Nanobody variants against a PemK/MazF family toxin

Target, a type II toxin-antitoxin system PemK/MazF family toxin from Actinomycetota: MVGDERTANSRLAERGGWRLVARGEIWWSDDEVLGRRPVLVLSRDAVLPALQRPLVAPLTTRIRDLPTEVVVDVDDGLPQPCVVSLDNVQPLSIALLVERITALSPERMAAVCRALGVATSC

Starting nanobody (VHH): EVQLLESGGGEVQPGGSLRLSCAASGFTMSTNQLSWYRQAPGKQREWVSVINKKGKTYYAESVKGRFTISRDNAKNTLYLQMSSLRAEDTAVYYCAKGRDDEGIGFDPLENYWGQGTLVTVKP

Structure prediction before any mutation:
């Protein structure tokens, strides 16, 4: 496929043989420690195809109103208000991302970046 | 043992008002996040409102401006003041508390629910 960016990798991602995970996507995770819950993918797109344990931020319905939390809701593709918790960023095995829920807008991701800056004192 | 008991439901005309109560026992209301949900006949249970530990309140868009969540820590009771009621507000209303994490868990079996109180808004 000379000159076509849509190669065999695109076909495999679409059929589920290789799930292409992108930064800013929210996925159901199935982790023994976290339990079954949504997580936001934070790792940059350039490395995601090769990462076994991308950085993620878990979602929770516990709203603590902290500057390290970003509220997301039905307008973002969630069934109820949740928060993305930037205080709990952690690596998570990519194999445990079982189902894509939605992708956050650039505006929401900017808020996520600001909250991460607060969580890390950057 | 955590228990939640809803009351205050009933029949009301459109435009009317009701106040629902949720009497809580087995935990301290002021240190917990509490929610109201509702389930209309043939529909999935849907979130209505939440009050967090700090007392900040959040509402589903469909009830914003018409419903007010509050709590009375001395009586260990959660309230939902409903006004300007519409036919689409007809549902069984539930109060809810998460288990050990203070929020509603994503697995419904991990949460505490009351038995529910029926609100019927006549057509």
């Amino acid at each position: 496929m000379v000159g076509d960016e849509r190669t065999a990798n695109s076909r495999l991602a679409e059929r589920g043989g290789w799930r292409l995970v992108a930064r800013g996507e929210i996925w159901w995770s199935d982790d023994e420690v976290l339990g079954r819950r949504p997580v936001l993918v934070l790792s940059r797109d350039a490395v995601l195809p090769a990462l076994q344990r991308p950085l993620v931020a878990p979602l929770t319905t516990r709203i603590r109103d902290l500057p390290t939390e970003v509220v997301v809701d039905v307008d973002d593709g969630l069934p109820q208000p949740c928060v993305v918790s930037l205080d709990n960023v952690q690596p998570l095995s990519i194999a445990l991302l079982v189902e894509r829920i939605t992708a956050l807008s650039p505006e929401r991701m900017a808020a996520v970046c600001r909250a991460l800056g607060v969580a890390t004192s950057c | 043992e955590v228990q939640l008991l809803e009351s205050g439901g009933g029949e009301v005309q459109p435009g009317g008002s009701l106040r629902l109560s949720c009497a809580a026992s087995g935990f301290t209301m002021s240190t917990n996040q509490l929610s109201w949900y509702r389930q209309a006949p043939g529909k999935q249970r849907e979130w209505v409102s939440v009050i967090n530990k700090k007392g900040k309140t959040y509402y589903a868009e469909s009830v914003k401006g018409r419903f007010t969540i509050s709590r009375d820590n001395a009586k260990n009771t959660l309230y939902l003041q409903m006004s300007s009621l519409r036919a689409e507000d007809t549902a069984v209303y539930y109060c809810a508390k998460g288990r050990d994490d203070e929020g509603i868990g994503f697995d419904p079996l991990e949460n505490y629910w009351g038995q529910g109180t029926l609100v019927t808004v006549k057509p």

The site combined a target loop, Thr61 to Asp65, with neighbouring strands and the Gln80–Pro81 segment. Binder Gln33 in CDR1 and Asn52 and Lys54 in CDR2 hydrogen-bonded to the loop's backbone, while framework Tyr37 and Trp47 met target Gln80. In CDR3, Phe106 lay against target Trp28, Arg37, Pro38, Thr60, Thr61 and Cys82. Numbering is sequential along each chain, and all edits were to the binder. Every structure and binding outcome was computed, and nothing was measured.

In the first step, the Lys56Thr variant was predicted to bind far more tightly than the starting design and became the current lead. The lysine's salt bridge with target Asp65 gave way to a hydrogen bond and packing, and binder Asn52 and Tyr58 also gained hydrogen bonds to Asp65. The shorter side chain probably let several CDR2 donors gather around one carboxylate.

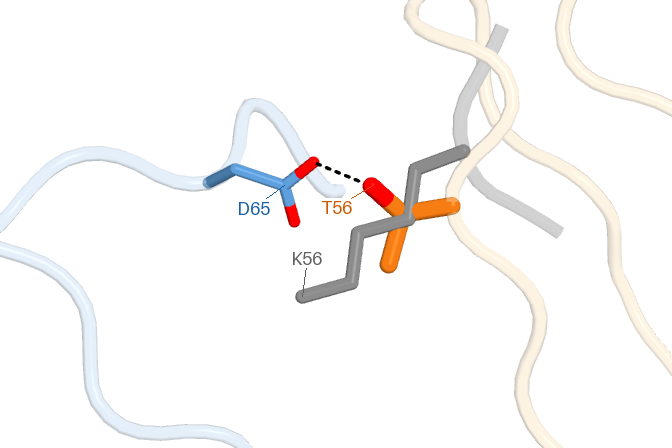
Lys56Thr beside target Asp65, with the old side chain gray, the new one orange and the target residue blue. Throughout, dashed lines are the polar contacts of just the one model drawn; the text goes by what most predictions agree on, which may be fewer bonds.

In the model, Asp107Leu appeared to leave the binder worse at binding, and it was set aside. The CDR3 aspartate had no stable partner, whereas leucine rested against target Trp28 and Arg36. This added packing did not explain the decline.

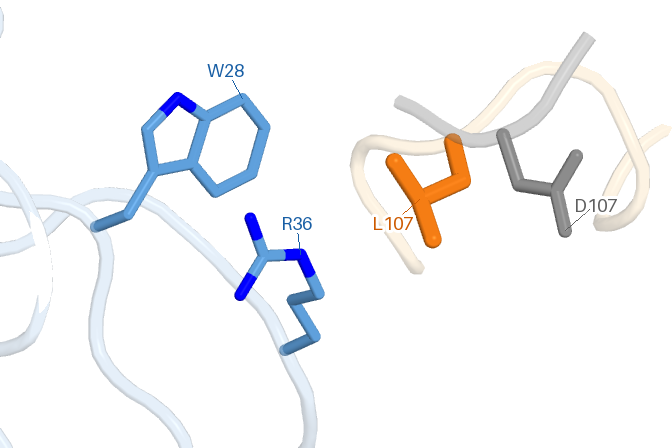
Asp107Leu with target Trp28 and Arg36.

For predicted binding, Asn52Thr was strongly detrimental. Asparagine had hydrogen-bonded to target Asp65 and the Ile63 backbone, but threonine only packed against Ile63. Binder Lys54 also lost its bond to the target Arg64 backbone. Threonine probably could not replace an amide able to bridge two points on the loop.

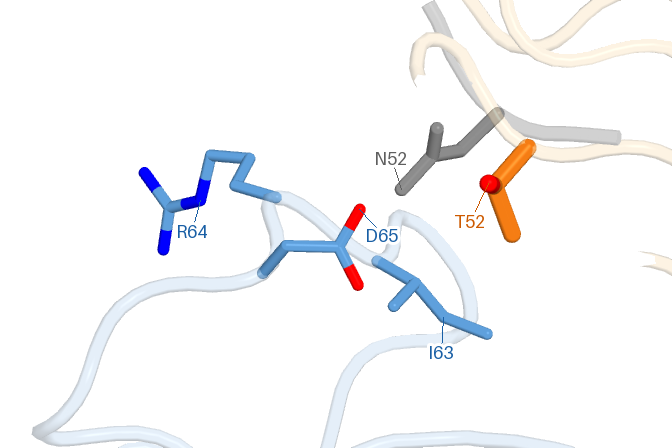
Asn52Thr with target Ile63, Arg64 and Asp65.

Introducing Lys54Ser/Thr56Ser/Ile104Ser left computed binding about steady, so the current lead stayed. Ser54 bonded to target Asp65 instead of the Arg64 backbone, and Ser56 kept a bond to Asp65, though neither packed against it any longer. In CDR3, Ser104 added contact with target Arg37 and backbone bonds to Thr60 and Thr61. Gains and losses may have cancelled.

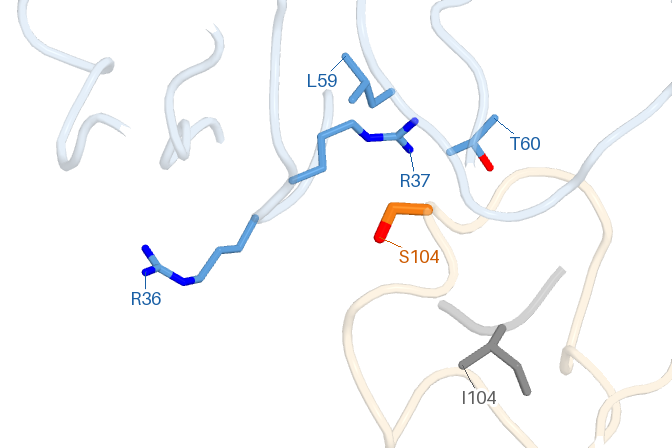
Ile104Ser with target Arg36, Arg37, Leu59 and Thr60, the old binder overlaid on the new pose.

The Asn111Tyr variant was expected to bind about as well as the current lead and was not kept. This previously unengaged CDR3 position gained a hydrogen bond to target Thr61, and the binder shifted. Binder Glu102 gained a salt bridge with target Arg64, but Tyr58 lost its bond to target Asp65 and Phe106 lost some packing, suggesting an even trade.

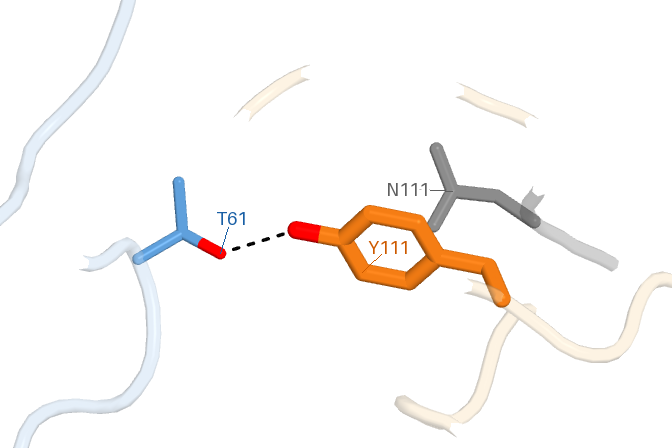
Asn111Tyr with target Thr61.

As modelled, Arg99Pro appeared to make the nanobody a poorer binder. Neither residue at this CDR3 position held a lasting target contact, but the backbone of binder Ile104 lost its bond to target Thr61. Proline restricts backbone geometry and may have acted through the shape of the loop.

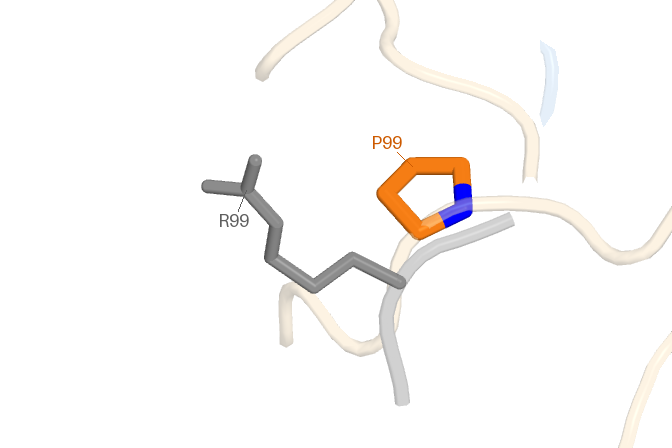
Arg99Pro, with no target residue near enough to draw.

The Asn52Tyr edit was highly detrimental to predicted binding. The variant could not be placed reliably on the target, so its contacts were unknown. As with threonine, losing the amide that linked target Ile63 and Asp65 was a plausible cause.

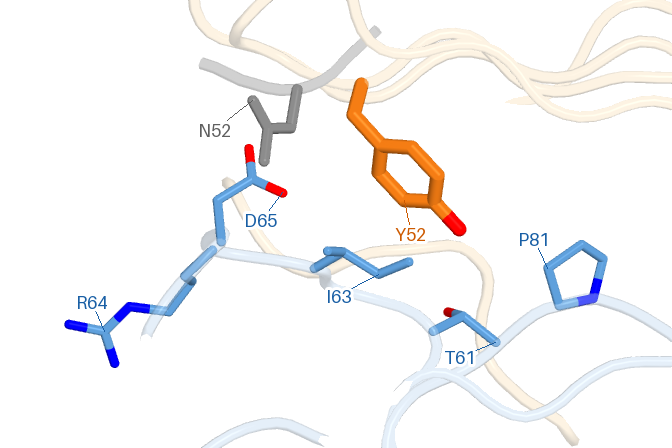
Asn52Tyr with target Thr61, Ile63, Arg64, Asp65 and Pro81.

Introducing Arg99Pro/Ile104Gly/Asp107Leu gave tighter predicted binding, and all three edits joined Thr56 in the current lead. The backbones of binder Pro99 and Asp100 now bonded to target Arg62. Gly104 made backbone bonds to target Thr60 and Thr61, where isoleucine had reached only Thr61, and Leu107 leaned on target Arg36. Two of these edits had been unfavorable alone, so their effects apparently depended on the rest of CDR3.

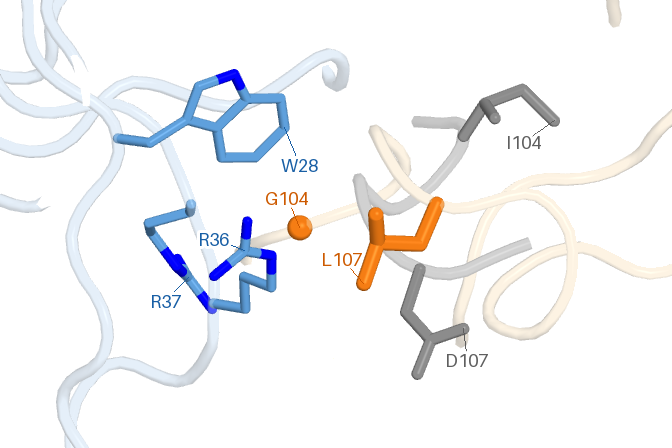
Ile104Gly and Asp107Leu with target Trp28, Arg36 and Arg37, the old binder overlaid on the new pose.

The Asn52Thr/Lys54Ser/Glu102Asp variant was predicted to bind less tightly than this lead. Thr52 again exchanged hydrogen bonds for packing, and Ser54 again bonded to target Asp65 in place of Arg64. Asp102 kept a salt bridge with target Arg64 but lost a backbone bond to Thr60. The earlier single edit made Thr52 a likely contributor, although this step did not separate the three.

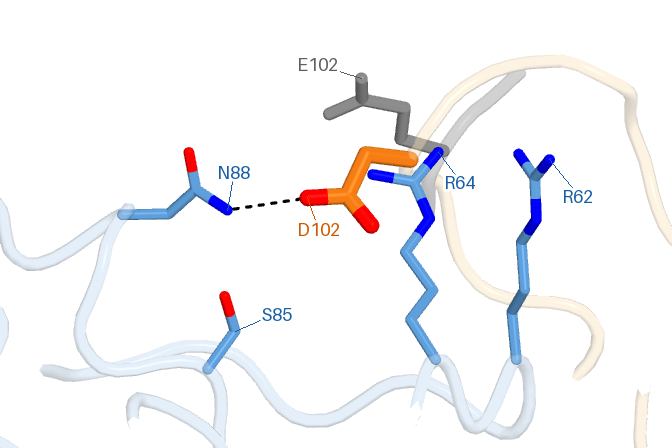
Glu102Asp with target Arg62, Arg64, Ser85 and Asn88.

In the model, Gly104Glu/Phe106Arg/Glu110Gly appeared to leave the binder far worse at binding. None of the new residues engaged the target consistently, and the pose moved. Glu110 had only grazed target Arg36, so the loss of the Gly104 backbone bonds and the extensive Phe106 packing probably mattered more. A charged arginine was presumably ill suited to that largely nonpolar patch.

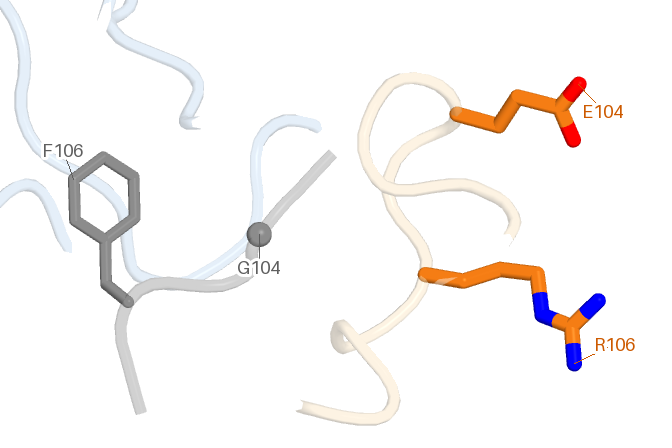
Phe106Arg and Gly104Glu, the old binder overlaid on the new pose, with no target residue near enough to draw.

For computed binding, Gly105Arg/Phe106Met/Leu107Tyr was severely detrimental. Arg105 only brushed target Val33, while Met106 and Tyr107 gave up their predecessors' packing and scarcely reached target Arg37. Binder Gly104 also lost its backbone pairing with target Thr61. This was consistent with the phenylalanine ring anchoring CDR3, although position 106 was never edited alone.

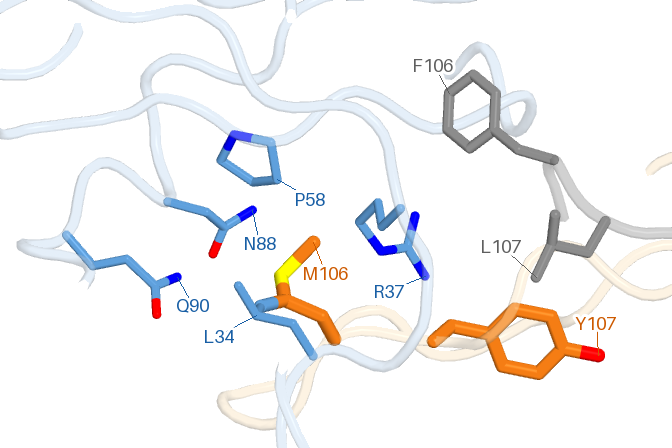
Phe106Met and Leu107Tyr with target Leu34, Arg37, Pro58, Asn88 and Gln90, the old binder overlaid on the new pose.

Introducing Gly104Ile, which restored the starting residue, loosened predicted binding. Backbone bonds to target Thr60 and Thr61 were replaced by one to Arg37 and by packing against Asn88. Binder Glu102 also lost its salt bridge with target Arg64. This step isolated glycine as a contributor to the current lead.

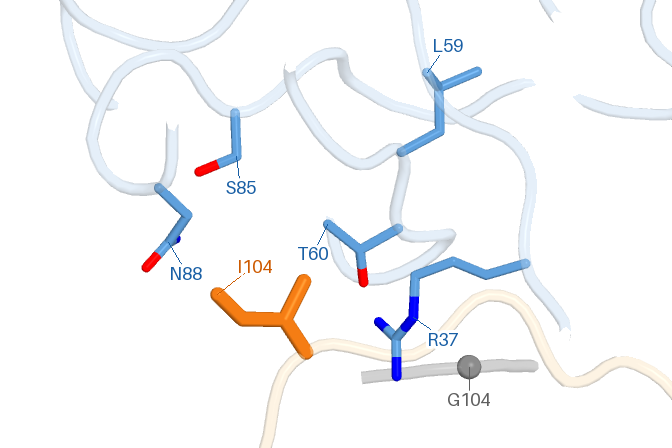
Gly104Ile with target Arg37, Leu59, Thr60, Ser85 and Asn88, the old binder overlaid on the new pose.

The Gly104Tyr variant was expected to bind less tightly than the current lead. Tyrosine kept the backbone pairing with target Thr61 and lay against Arg37 and Thr60, but the hydrogen bond to Thr60 disappeared, as did the salt bridge from binder Glu102. The extra packing apparently did not compensate.

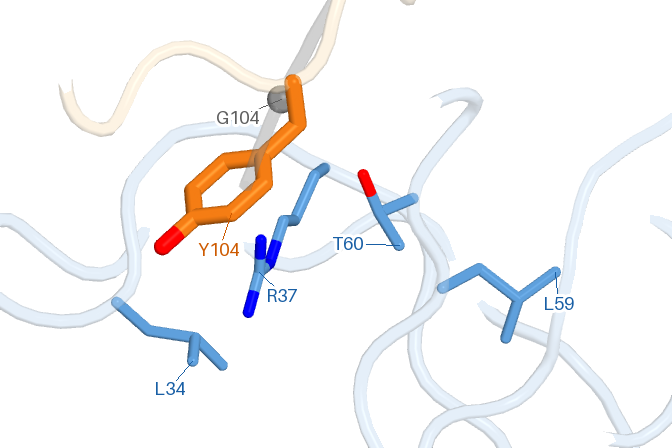
Gly104Tyr with target Leu34, Arg37, Leu59 and Thr60.

As modelled, Pro99Tyr appeared to weaken binding. Tyrosine lost proline's backbone bond to target Arg62 and found no replacement, and binder Gly104 no longer paired with the target Thr61 backbone. Proline may have supported the loop's shape alongside Gly104 and Leu107, even though it had been unfavorable in the original CDR3.

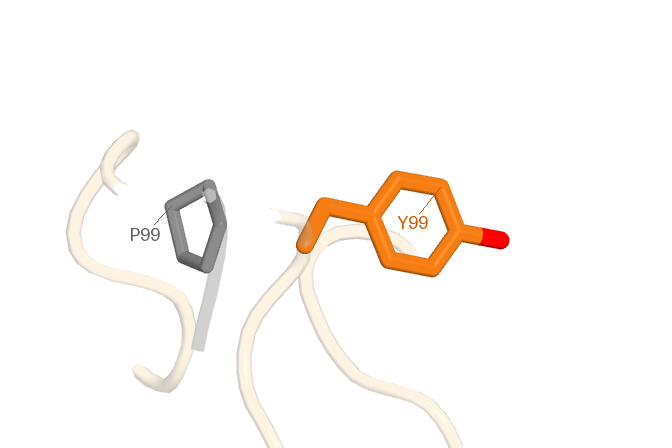
Pro99Tyr, with no target residue near enough to draw.

For predicted binding, Gly104Thr was detrimental. Like tyrosine, threonine retained the bonds to target Thr61 and touched Arg37 and Thr60, while losing the hydrogen bond to Thr60. Since even this modest side chain fell short, glycine's small size or backbone freedom probably suited the position.

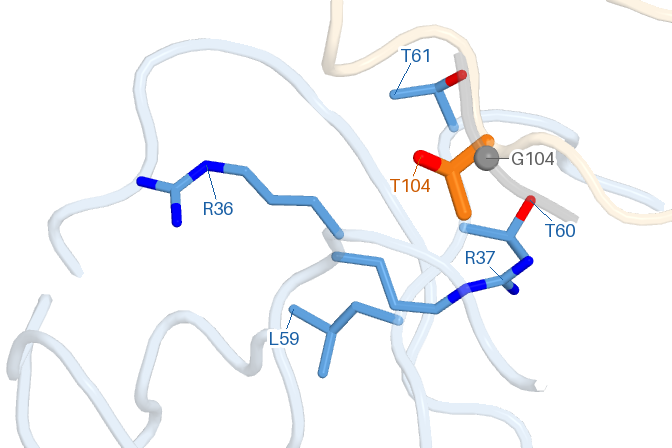
Gly104Thr with target Arg36, Arg37, Leu59, Thr60 and Thr61.

Introducing Leu109Asp tightened predicted binding, and the variant became the current lead. Neither residue at this CDR3 position contacted the target steadily. Binder Asp100 lost its bond to target Arg62, and binder Glu102 its salt bridge with target Arg64, so the contacts did not explain the gain. Longer-range attraction to the arginine-rich site was one possibility.

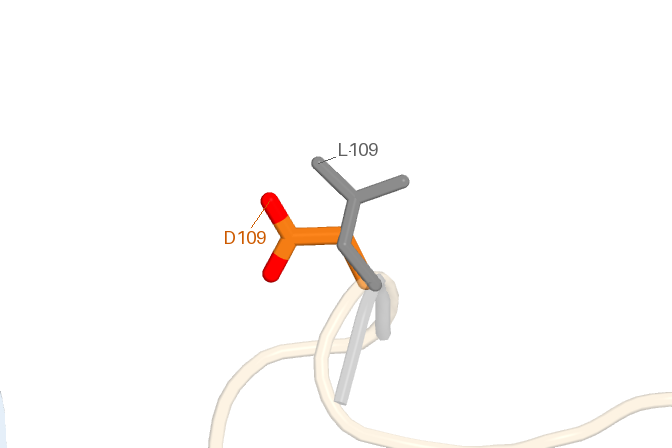
Leu109Asp, with no target residue near enough to draw.

The best design of the series carried Lys56Thr/Arg99Pro/Ile104Gly/Asp107Leu/Leu109Asp. It was predicted to bind far better than the start, with a confidently modelled interface.

Final sequence: EVQLLESGGGEVQPGGSLRLSCAASGFTMSTNQLSWYRQAPGKQREWVSVINKKGTTYYAESVKGRFTISRDNAKNTLYLQMSSLRAEDTAVYYCAKGPDDEGGGFLPDENYWGQGTLVTVKP

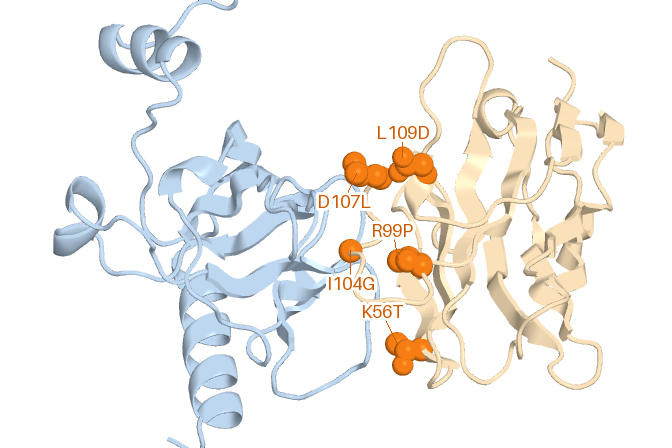
The final complex, with the target pale blue, the binder pale orange and side chains that differ from the start as orange spheres.

Overall, the predictions favored a binder that held the target's Thr61–Asp65 loop with hydrogen bonds and covered the adjacent nonpolar patch. In CDR2, that meant the Asn52 amide and a short hydroxyl side chain at 56, rather than lysine, facing target Asp65. In CDR3, it meant aromatic Phe106 against target Trp28, Pro38, Leu59 and Cys82, and Gly104 pairing with the target Thr61 backbone. Binder Pro99 and Leu107 were favored only in combination with that glycine, and aspartate was preferred to leucine at 109. Binder Gln33, Tyr37, Trp47 and Tyr58 also carried the interface but were never varied. The predictions argued against replacing Asn52, adding a bulky or branched side chain at 104, or rebuilding the segment around Phe106.